Designing a nanobody against plant Pin1

How can a binder cover greasy side chains while satisfying the charged and polar groups beside them? That is the problem at this site on the peptidyl-prolyl cis-trans isomerase Pin1 from Pentapetalae. All structures and outcomes here are computed rather than measured, with each verdict resting on how a modelled interface is rated.

Target sequence: MASRDQVKASHILIKHQGSRRKASWKDPEGKIILTTTREAAVEQLKSIREDIVSGKANFEEVATRVSDCSSAKRGGDLGSFGRGQMQKPFEEATYALKVGDISDIVDTDSGVHIIKRTA

Starting nanobody: EVQLVESGGGLVQPGRSLTLSCAASGFSIKYFLMGWYRQAPGKQRELVAAILLGNTAYADSVKGRFTISRDNAKNSIYLQMNSLRPEDTALYYCARVDFPDGDGGGLVWGQGTQVTVSS

Backbone model:
Amino acid sequence: MASRDQVKASHILIKHQGSRRKASWKDPEGKIILTTTREAAVEQLKSIREDIVSGKANFEEVATRVSDCSSAKRGGDLGSFGRGQMQKPFEEATYALKVGDISDIVDTDSGVHIIKRTA
Amino acid sequence: EVQLVESGGGLVQPGRSLTLSCAASGFSIKYFLMGWYRQAPGKQRELVAAILLGNTAYADSVKGRFTISRDNAKNSIYLQMNSLRPEDTALYYCARVDFPDGDGGGLVWGQGTQVTVSS
């Protein structure tokens, strides 16, 4: 019974000028992140989401190349988590998804995300 | 297969402008970090400009003079080079930056296009 309330999710994170940490595994000095406005990051993620939902792109392949989270090396996979473990907007969006669904844009202190619930 | 083909180089006088083009084939540039690098005789290849999802970064030596852009429909990136100086003389390479998972950074290169700035 311990994991009944857990979810499994993958995500794509785009960091921007407003992100708490303006560096990532692929941009350790933040050279790209520091020139990325929040508005640009949102528009980029909307375009990514449309391509994935329409079948023009694969979520995990895009995550591997684009995501500013280290989970990019696992196709965006964050594994399983329960309530209280992620930033609140991320948690709420994930629990609201049906398995297989991809969220709208989710804004956290880390940056902007789209989330795919996998379990 | 994956190819990058640069064009637009030439001999120009100081203060003039050039536009370099790079046509990509064998993959869609849309979700890749793309860049322009240059190599002057006897020097190491250096990053000039980079672009990911429309977000850009520049070497300090070209900031304010050069602009990287991309056109996903033409699967191409460009480098607009204004106010050219003799020290900009180099072989310019288009590159796709593959993020490595342990074997060191992979870059897919074009053959280069020569830019020569002299009076």
């Amino acid at each position: 019974m311990a994991s009944r309330d857990q979810v499994k999710a993958s995500h794509i994170l785009i960091k921007h000028q407003g992100s708490r940490r303006k560096a990532s595994w692929k941009d350790p000095e933040g050279k790209i992140i520091l020139t990325t406005t929040r508005e640009a990051a949102v528009e980029q993620l909307k375009s990514i989401r449309e391509d994935i939902v329409s079948g023009k792109a694969n979520f995990e392949e895009v995550a591997t190349r684009v995501s500013d989270c280290s989970s990019a090396k696992r196709g965006g996979d964050l594994g399983s988590f329960g309530r209280g473990q992620m930033q609140k907007p991320f948690e709420e969006a994930t629990y609201a998804l049906k398995v297989g669904d991809i969220s709208d844009i989710v804004d956290t202190d880390s940056g902007v995300h789209i989330i795919k619930r996998t379990a | 297969e994956v190819q990058l083909v640069e064009s637009g180089g030439g001999l120009v006088q100081p203060g003039r402008s050039l536009t370099l083009s790079c046509a990509a084939s064998g993959f869609s540039i849309k979700y890749f970090l793309m860049g322009w690098y240059r190599q002057a005789p006897g020097k190491q290849r250096e990053l000039v400009a980079a672009i990911l999802l429309g977000n850009t970064a520049y070497a300090d030596s070209v900031k304010g003079r050069f602009t990287i852009s991309r056109d996903n429909a033409k699967n191409s990136i460009y480098l607009q080079m204004n106010s050219l100086r003799p020290e900009d003389t180099a072989l310019y390479y288009c590159a796709r930056v593959d993020f490595p998972d342990g074997d060191g950074g992979g870059l897919v290169w074009g053959q280069g296009t020569q830019v020569t700035v002299s009076s």

Numbering is sequential along each chain, not by an antibody scheme, and residues belong to the nanobody unless assigned to the target, Pin1. Each round mutates the template, the best design so far.

Round 1. Problem: What do p.Tyr31His and p.Phe32Tyr do in CDR1? Solution: The pair scores far below the template, with no reliable pose. In the template, Tyr31 lies against target Ile48, Val62 and Val66 and hydrogen-bonds to target Asp51, while Phe32 rests on target Arg65. Either mutation could be responsible, and neither is kept.

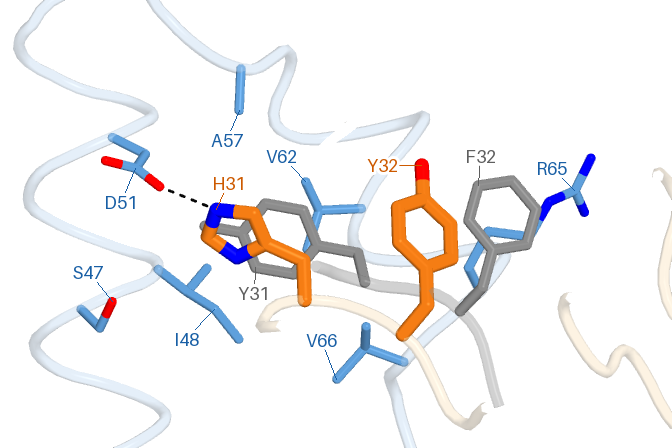
Mutations p.Tyr31His and p.Phe32Tyr near target Ile48, Asp51 and Arg65, with old side chains gray, new ones orange and target residues blue. In every panel, a dashed line is a polar contact in that particular model; the description keeps to bonds found in a majority of the models.

Round 2. Problem: How does p.Lys30Tyr in CDR1 fare with p.Asn55Thr in CDR2? Solution: The calculation strongly disfavors them and cannot place the binder convincingly. Tyrosine lacks the charge for Lys30's salt bridge to target Asp51, and branched threonine may disturb Asn55's hydrogen bonds to target Thr36 and Gln44. The template stands.

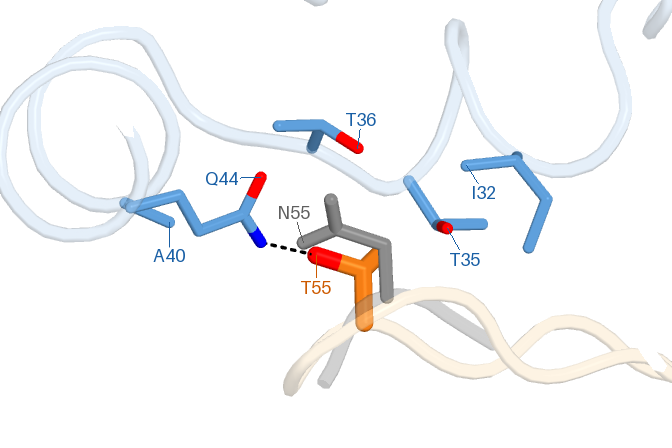
Mutation p.Asn55Thr near target Thr36 and Gln44.

Round 3. Problem: What follows from p.Val97Thr and p.Phe99Pro in CDR3? Solution: This variant outperforms the template in silico and replaces it. Phe99 touches target Trp25 and Lys26, whereas Pro99 meets target Trp25 and Thr64, and Leu52 now reaches target Lys26. Position 97 has no stable contact either way. Proline may usefully stiffen the loop, but its effect is not isolated.

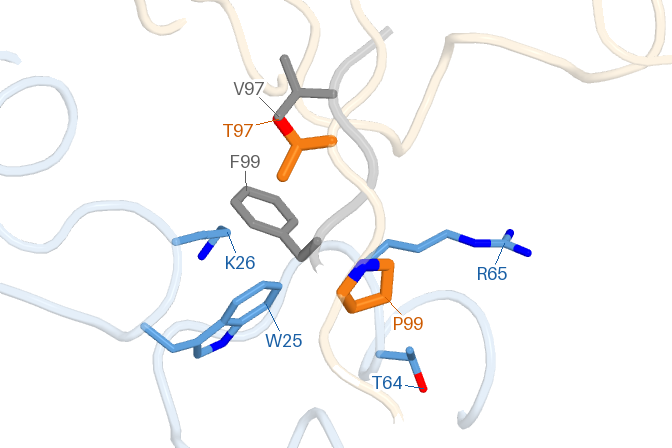
Mutations p.Phe99Pro and p.Val97Thr with target Trp25, Lys26 and Thr64.

Round 4. Problem: What about p.Asn55Ser in CDR2 with p.Gly105Phe in CDR3? Solution: The pair is predicted to be advantageous and is carried forward. In this template, Asn55 hydrogen-bonds to target Gln44 and merely touches target Thr36; Ser55 bonds to both. Phe105 covers target Trp25 and Lys26, where glycine has no lasting contact, and Leu33 gains target Ile32. These additions apparently outweigh Leu52 leaving target Lys26, and Leu53 losing target Val66 and its backbone bond to target Gln44.

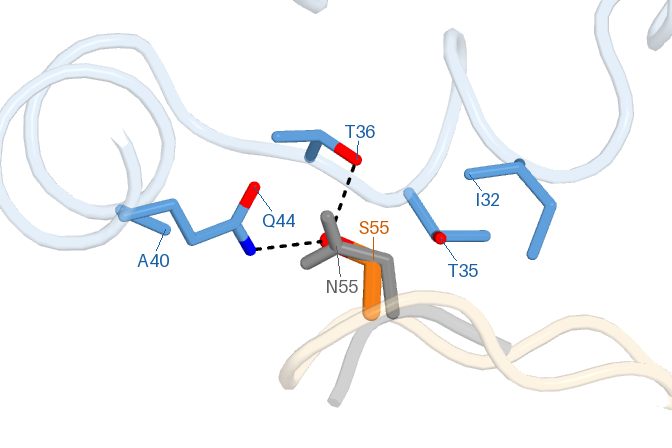
Mutation p.Asn55Ser near target Ile32, Thr36 and Gln44.

Round 5. Problem: What does p.Tyr31His do alone? Solution: It underperforms badly in silico, gives no dependable pose and is discarded. Histidine is aromatic and can hydrogen-bond, but it is smaller and more polar than tyrosine. It probably cannot both cover target Ile48, Val62 and Val66 and reach target Asp51. This mutation could suffice to explain round 1.

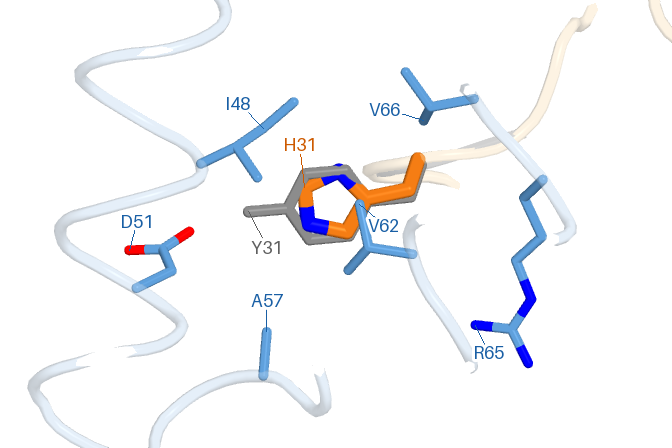
Mutation p.Tyr31His, overlaid on the earlier pose, near target Ile48, Asp51, Val62 and Val66.

Round 6. Problem: How do p.Tyr31Pro and p.Leu33Ile in CDR1 compare with the template? Solution: They score far below it and are dropped, with the pose uncertain. Proline offers neither tyrosine's broad ring nor its hydroxyl. Isoleucine's earlier branching might also upset Leu33's fit against target Lys26 and Ile32.

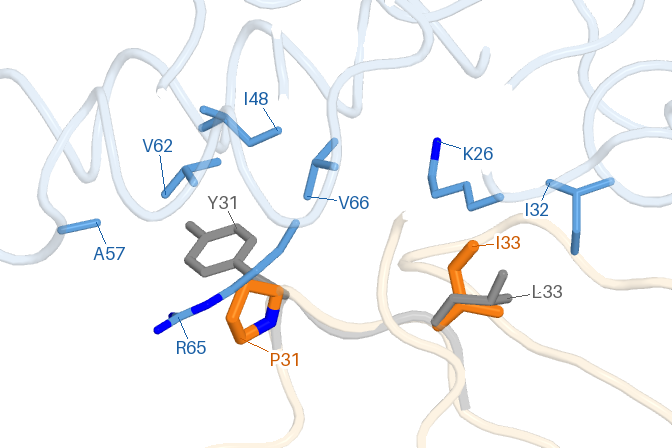
Mutations p.Tyr31Pro and p.Leu33Ile, overlaid on the earlier pose, with target Lys26, Ile32 and Ile48.

Round 7. Problem: What is the effect of p.Gly54Thr in CDR2? Solution: The calculation favors it, so it joins the template. Glycine only grazes target Gln44, whereas threonine hydrogen-bonds to it, plausibly because a hydroxyl pairs well with an amide. Elsewhere, Tyr31 adds contacts with target Ala57 and Arg65, and Pro100 with target Ala72.

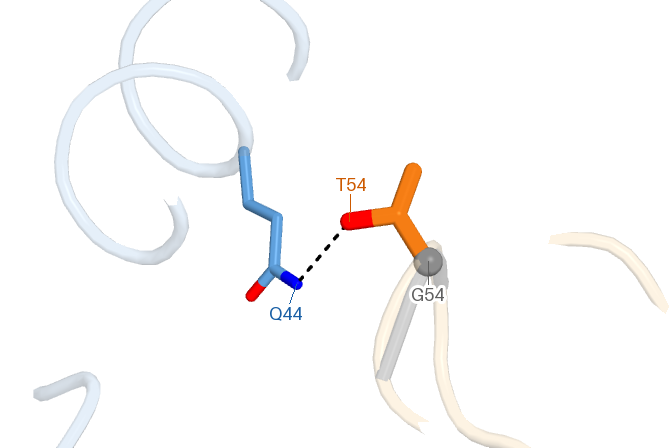
Mutation p.Gly54Thr beside target Gln44.

Round 8. Problem: What happens with p.Tyr31Asp in CDR1 and p.Pro100Thr in CDR3? Solution: Predicted to be severely damaging, the pair yields no trustworthy pose and is rejected. Aspartate removes the ring from a hydrophobic patch and may repel target Asp51. Pro100's contacts with target Trp25, Ala72 and Lys73 are also at stake.

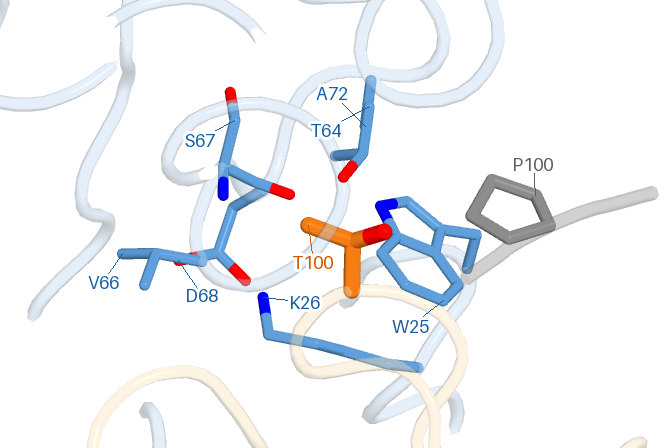
Mutation p.Pro100Thr, overlaid on the earlier pose, near target Trp25, Thr64 and Ala72.

Round 9. Problem: How does p.Thr97Glu in CDR3 fare? Solution: It scores far below the template, which stays. Both side chains only brush target Lys26, so opposite charges produce no salt bridge here. Leu33 loses that lysine, and Pro100 loses target Ala72 and Lys73. Position 97's own contacts do not explain the result; glutamate may displace the loop.

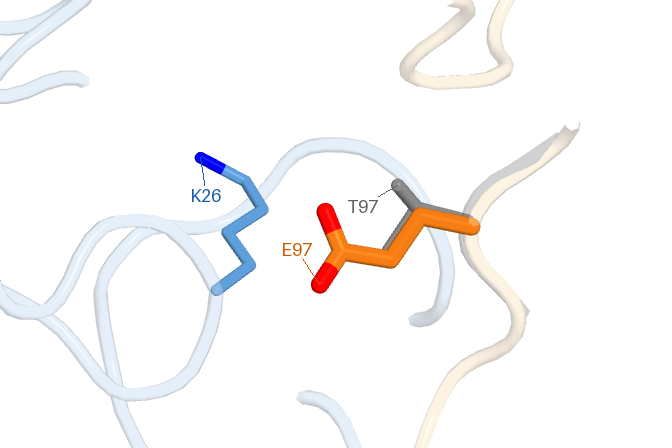
Mutation p.Thr97Glu beside target Lys26.

Round 10. Problem: What comes of p.Pro99Phe with p.Pro100Ser in CDR3? Solution: The variant greatly underperforms in silico and is set aside. Position 99 moves from target Thr64 to target Asp27 and Lys31, while position 100 lets go of target Trp25, Ala72 and Lys73. Leu33, Ala57 and Phe105 also shed contacts, though Leu53 regains target Val66. Removing both prolines probably reshapes the loop.

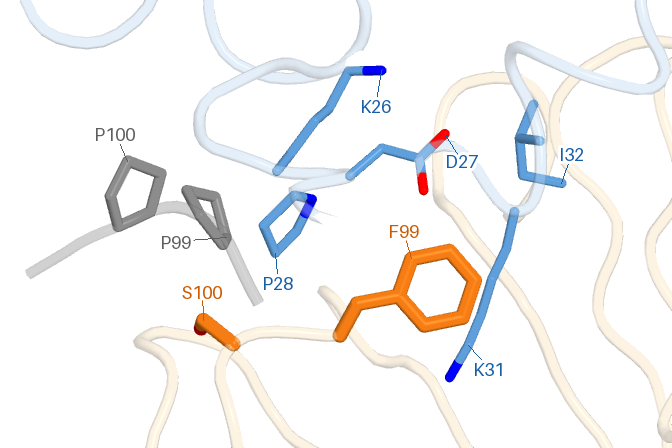
Mutations p.Pro99Phe and p.Pro100Ser near target Asp27 and Lys31, with the old binder overlaid on the new pose.

Round 11. Problem: What do p.Ser55His in CDR2 and p.Pro99Met in CDR3 do together? Solution: They are heavily disfavored by the calculation, leave the pose unresolved and are not kept. Histidine may crowd serine's place beside target Thr36 and Gln44, while methionine may loosen the loop where Pro99 meets target Thr64.

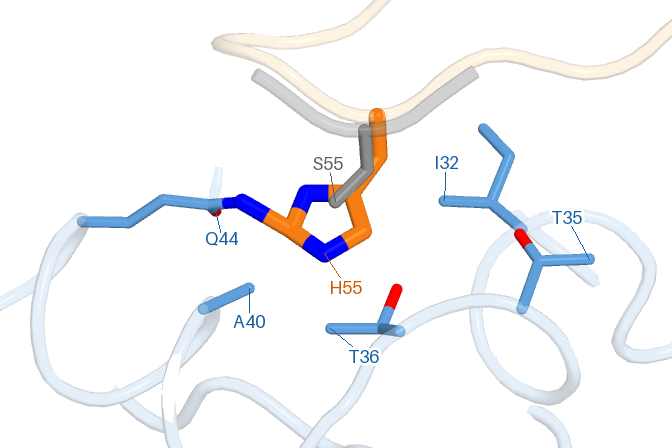
Mutation p.Ser55His near target Thr36 and Gln44.

Round 12. Problem: How does p.Phe32Gln in CDR1 combine with p.Pro100Trp in CDR3? Solution: The combination is predicted to be very damaging, so the template remains. Gln32 scarcely reaches target Arg65, on which phenylalanine rests. Trp100 trades target Trp25, Ala72 and Lys73 for target Thr64, which Pro99 leaves for target Trp25. Either lost ring packing or added bulk could be the cause.

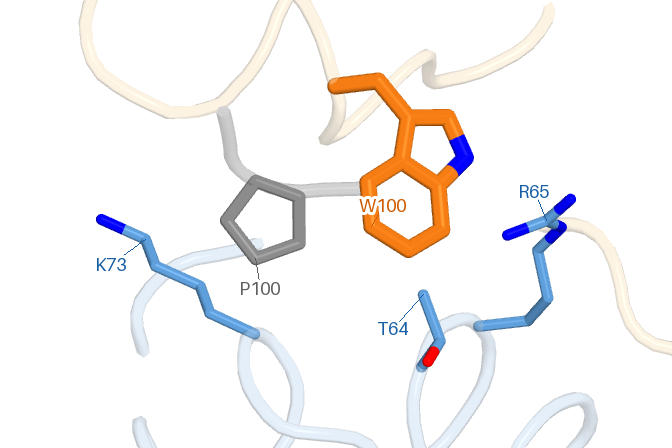
Mutation p.Pro100Trp near target Thr64, Arg65 and Lys73, with the old binder overlaid on the new pose.

Round 13. Problem: What results from p.Pro100Asp and p.Gly106Ser in CDR3? Solution: The variant scores above the template and takes its place. Asp100 exchanges proline's packing for a salt bridge and a backbone hydrogen bond to target Lys73. Leu53 gains target Val66, Ser55 gains target Ile32, and Pro99 shifts from target Thr64 to target Trp25. Position 106 forms no persistent contact before or after, so charge pairing is the likelier, though unproven, explanation.

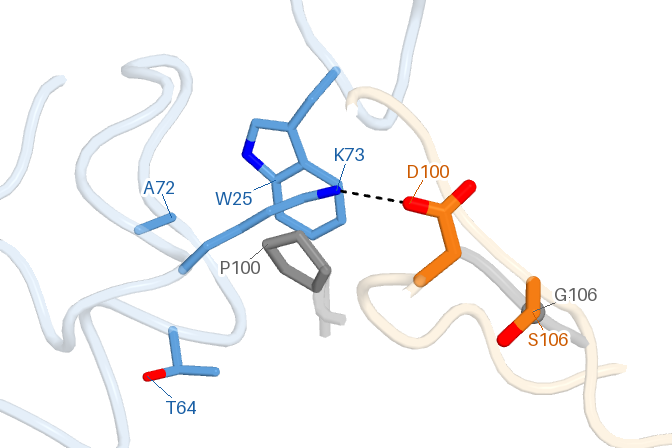
Mutations p.Pro100Asp and p.Gly106Ser with target Trp25 and Lys73.

Round 14. Problem: Where do p.Phe32Tyr in CDR1 and p.Gly102Ser in CDR3 lead? Solution: They score about level with the template and are not adopted. Tyr32 still rests on target Arg65 and adds a hydrogen bond, while Ser102 preserves the backbone bond to target Lys73. Possibly offsetting the gain, Asp100 loses its own backbone bond there and Ser55 loses target Ile32.

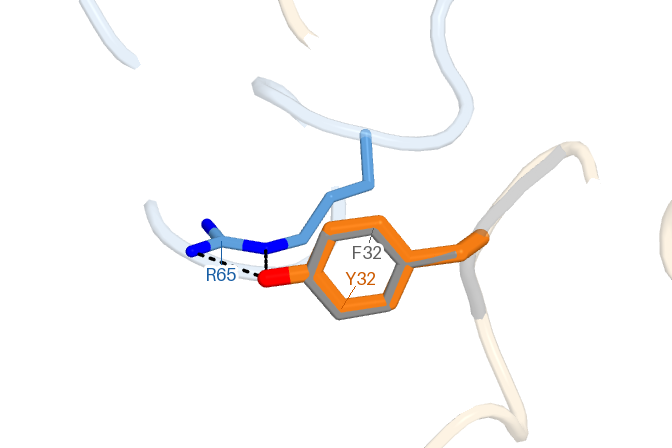
Mutation p.Phe32Tyr beside target Arg65.

Round 15. Problem: What does p.Phe32Trp do in CDR1? Solution: It is predicted to be tolerated, with no clear gain, and Phe32 stays. Both rings lie against target Arg65, suggesting that phenylalanine already supplies enough flat surface.

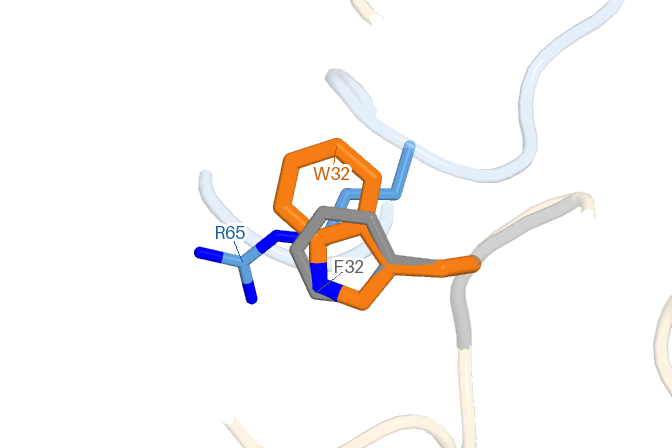
Mutation p.Phe32Trp beside target Arg65.

Round 16. Problem: How do p.Phe32Leu in CDR1 and p.Gly104Tyr in CDR3 perform? Solution: They underperform sharply in silico and are dropped. Leu32 retains contact with target Arg65, but Tyr104 leans on target Lys73 in place of glycine's backbone hydrogen bond. Pro99 loses target Trp25 and Lys73, and Ala57 loses target Ile32. The loop may need glycine's flexibility, although leucine could share the blame.

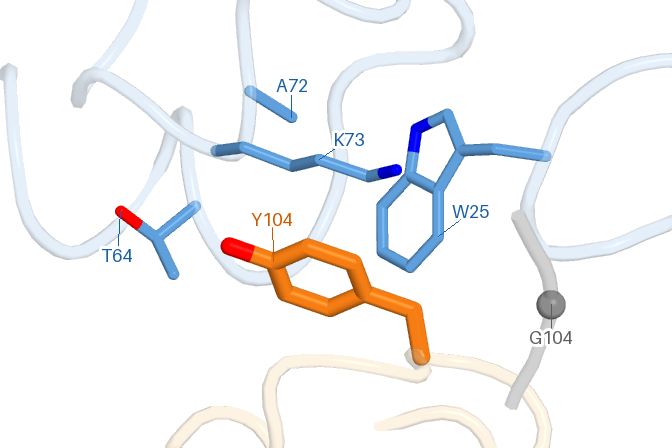
Mutation p.Gly104Tyr near target Trp25 and Lys73, with the old binder overlaid on the new pose.

Round 17. Problem: What about p.Tyr31Glu in CDR1 with p.Gly102Ala in CDR3? Solution: The calculation strongly disfavors them, finding no credible pose, and the template holds. Glutamate would put negative charge beside target Asp51 and tyrosine's hydrophobic partners. That seems the likelier cause, since Gly102's backbone bond to target Lys73 survives a small side chain in round 14.

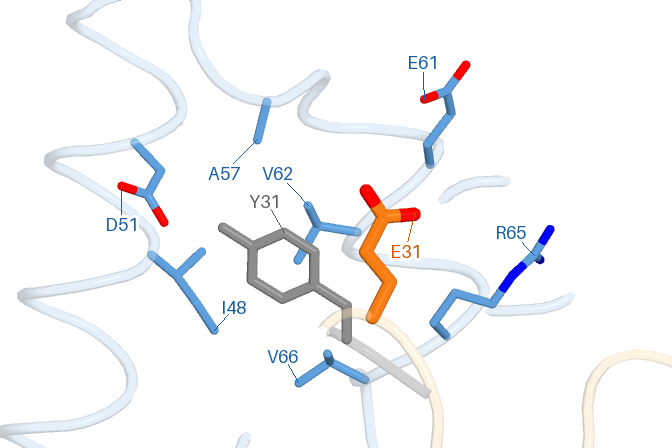
Mutation p.Tyr31Glu, overlaid on the earlier pose, near target Ile48, Asp51 and Val62.

The best design comes from round 13 and carries p.Gly54Thr, p.Asn55Ser, p.Val97Thr, p.Phe99Pro, p.Pro100Asp, p.Gly105Phe and p.Gly106Ser. It scores far above the start, with a confidently predicted interface.

Final sequence: EVQLVESGGGLVQPGRSLTLSCAASGFSIKYFLMGWYRQAPGKQRELVAAILLTSTAYADSVKGRFTISRDNAKNSIYLQMNSLRPEDTALYYCARTDPDDGDGFSLVWGQGTQVTVSS

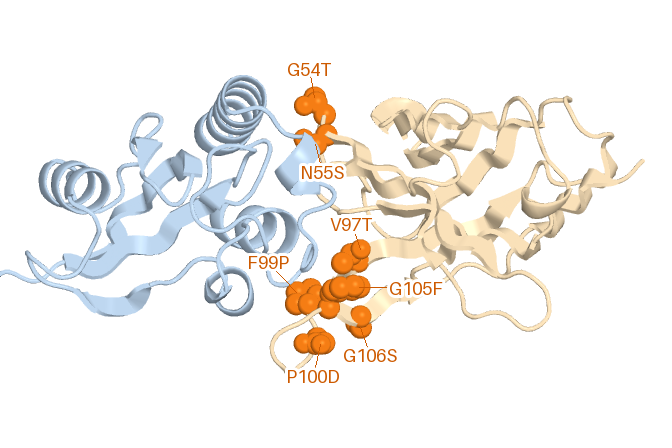
The whole final complex, with the target pale blue, the binder pale orange and side chains that differ from the start as orange spheres.

What does this target want? In CDR1, the predictions favor Tyr31, whose ring covers target Ile48, Ala57, Val62 and Val66 while it bonds to target Asp51. Beside it they favor positive Lys30 for the same aspartate, and accept any of phenylalanine, tyrosine or tryptophan at 32 against target Arg65. In CDR2, they favor hydrophobic Leu53 on target Ile48 and Val66, followed by the small hydroxyl residues Thr54 and Ser55 around target Gln44.

In CDR3, where the evidence comes mostly from paired mutations, they favor Pro99 and aromatic Phe105 on target Trp25, with acidic Asp100 and the backbones of Gly102 and Gly104 holding target Lys73. They argue against replacing Tyr31 or placing glutamate at 97 and, less certainly, against bulky side chains at 55, 99, 100 or 104.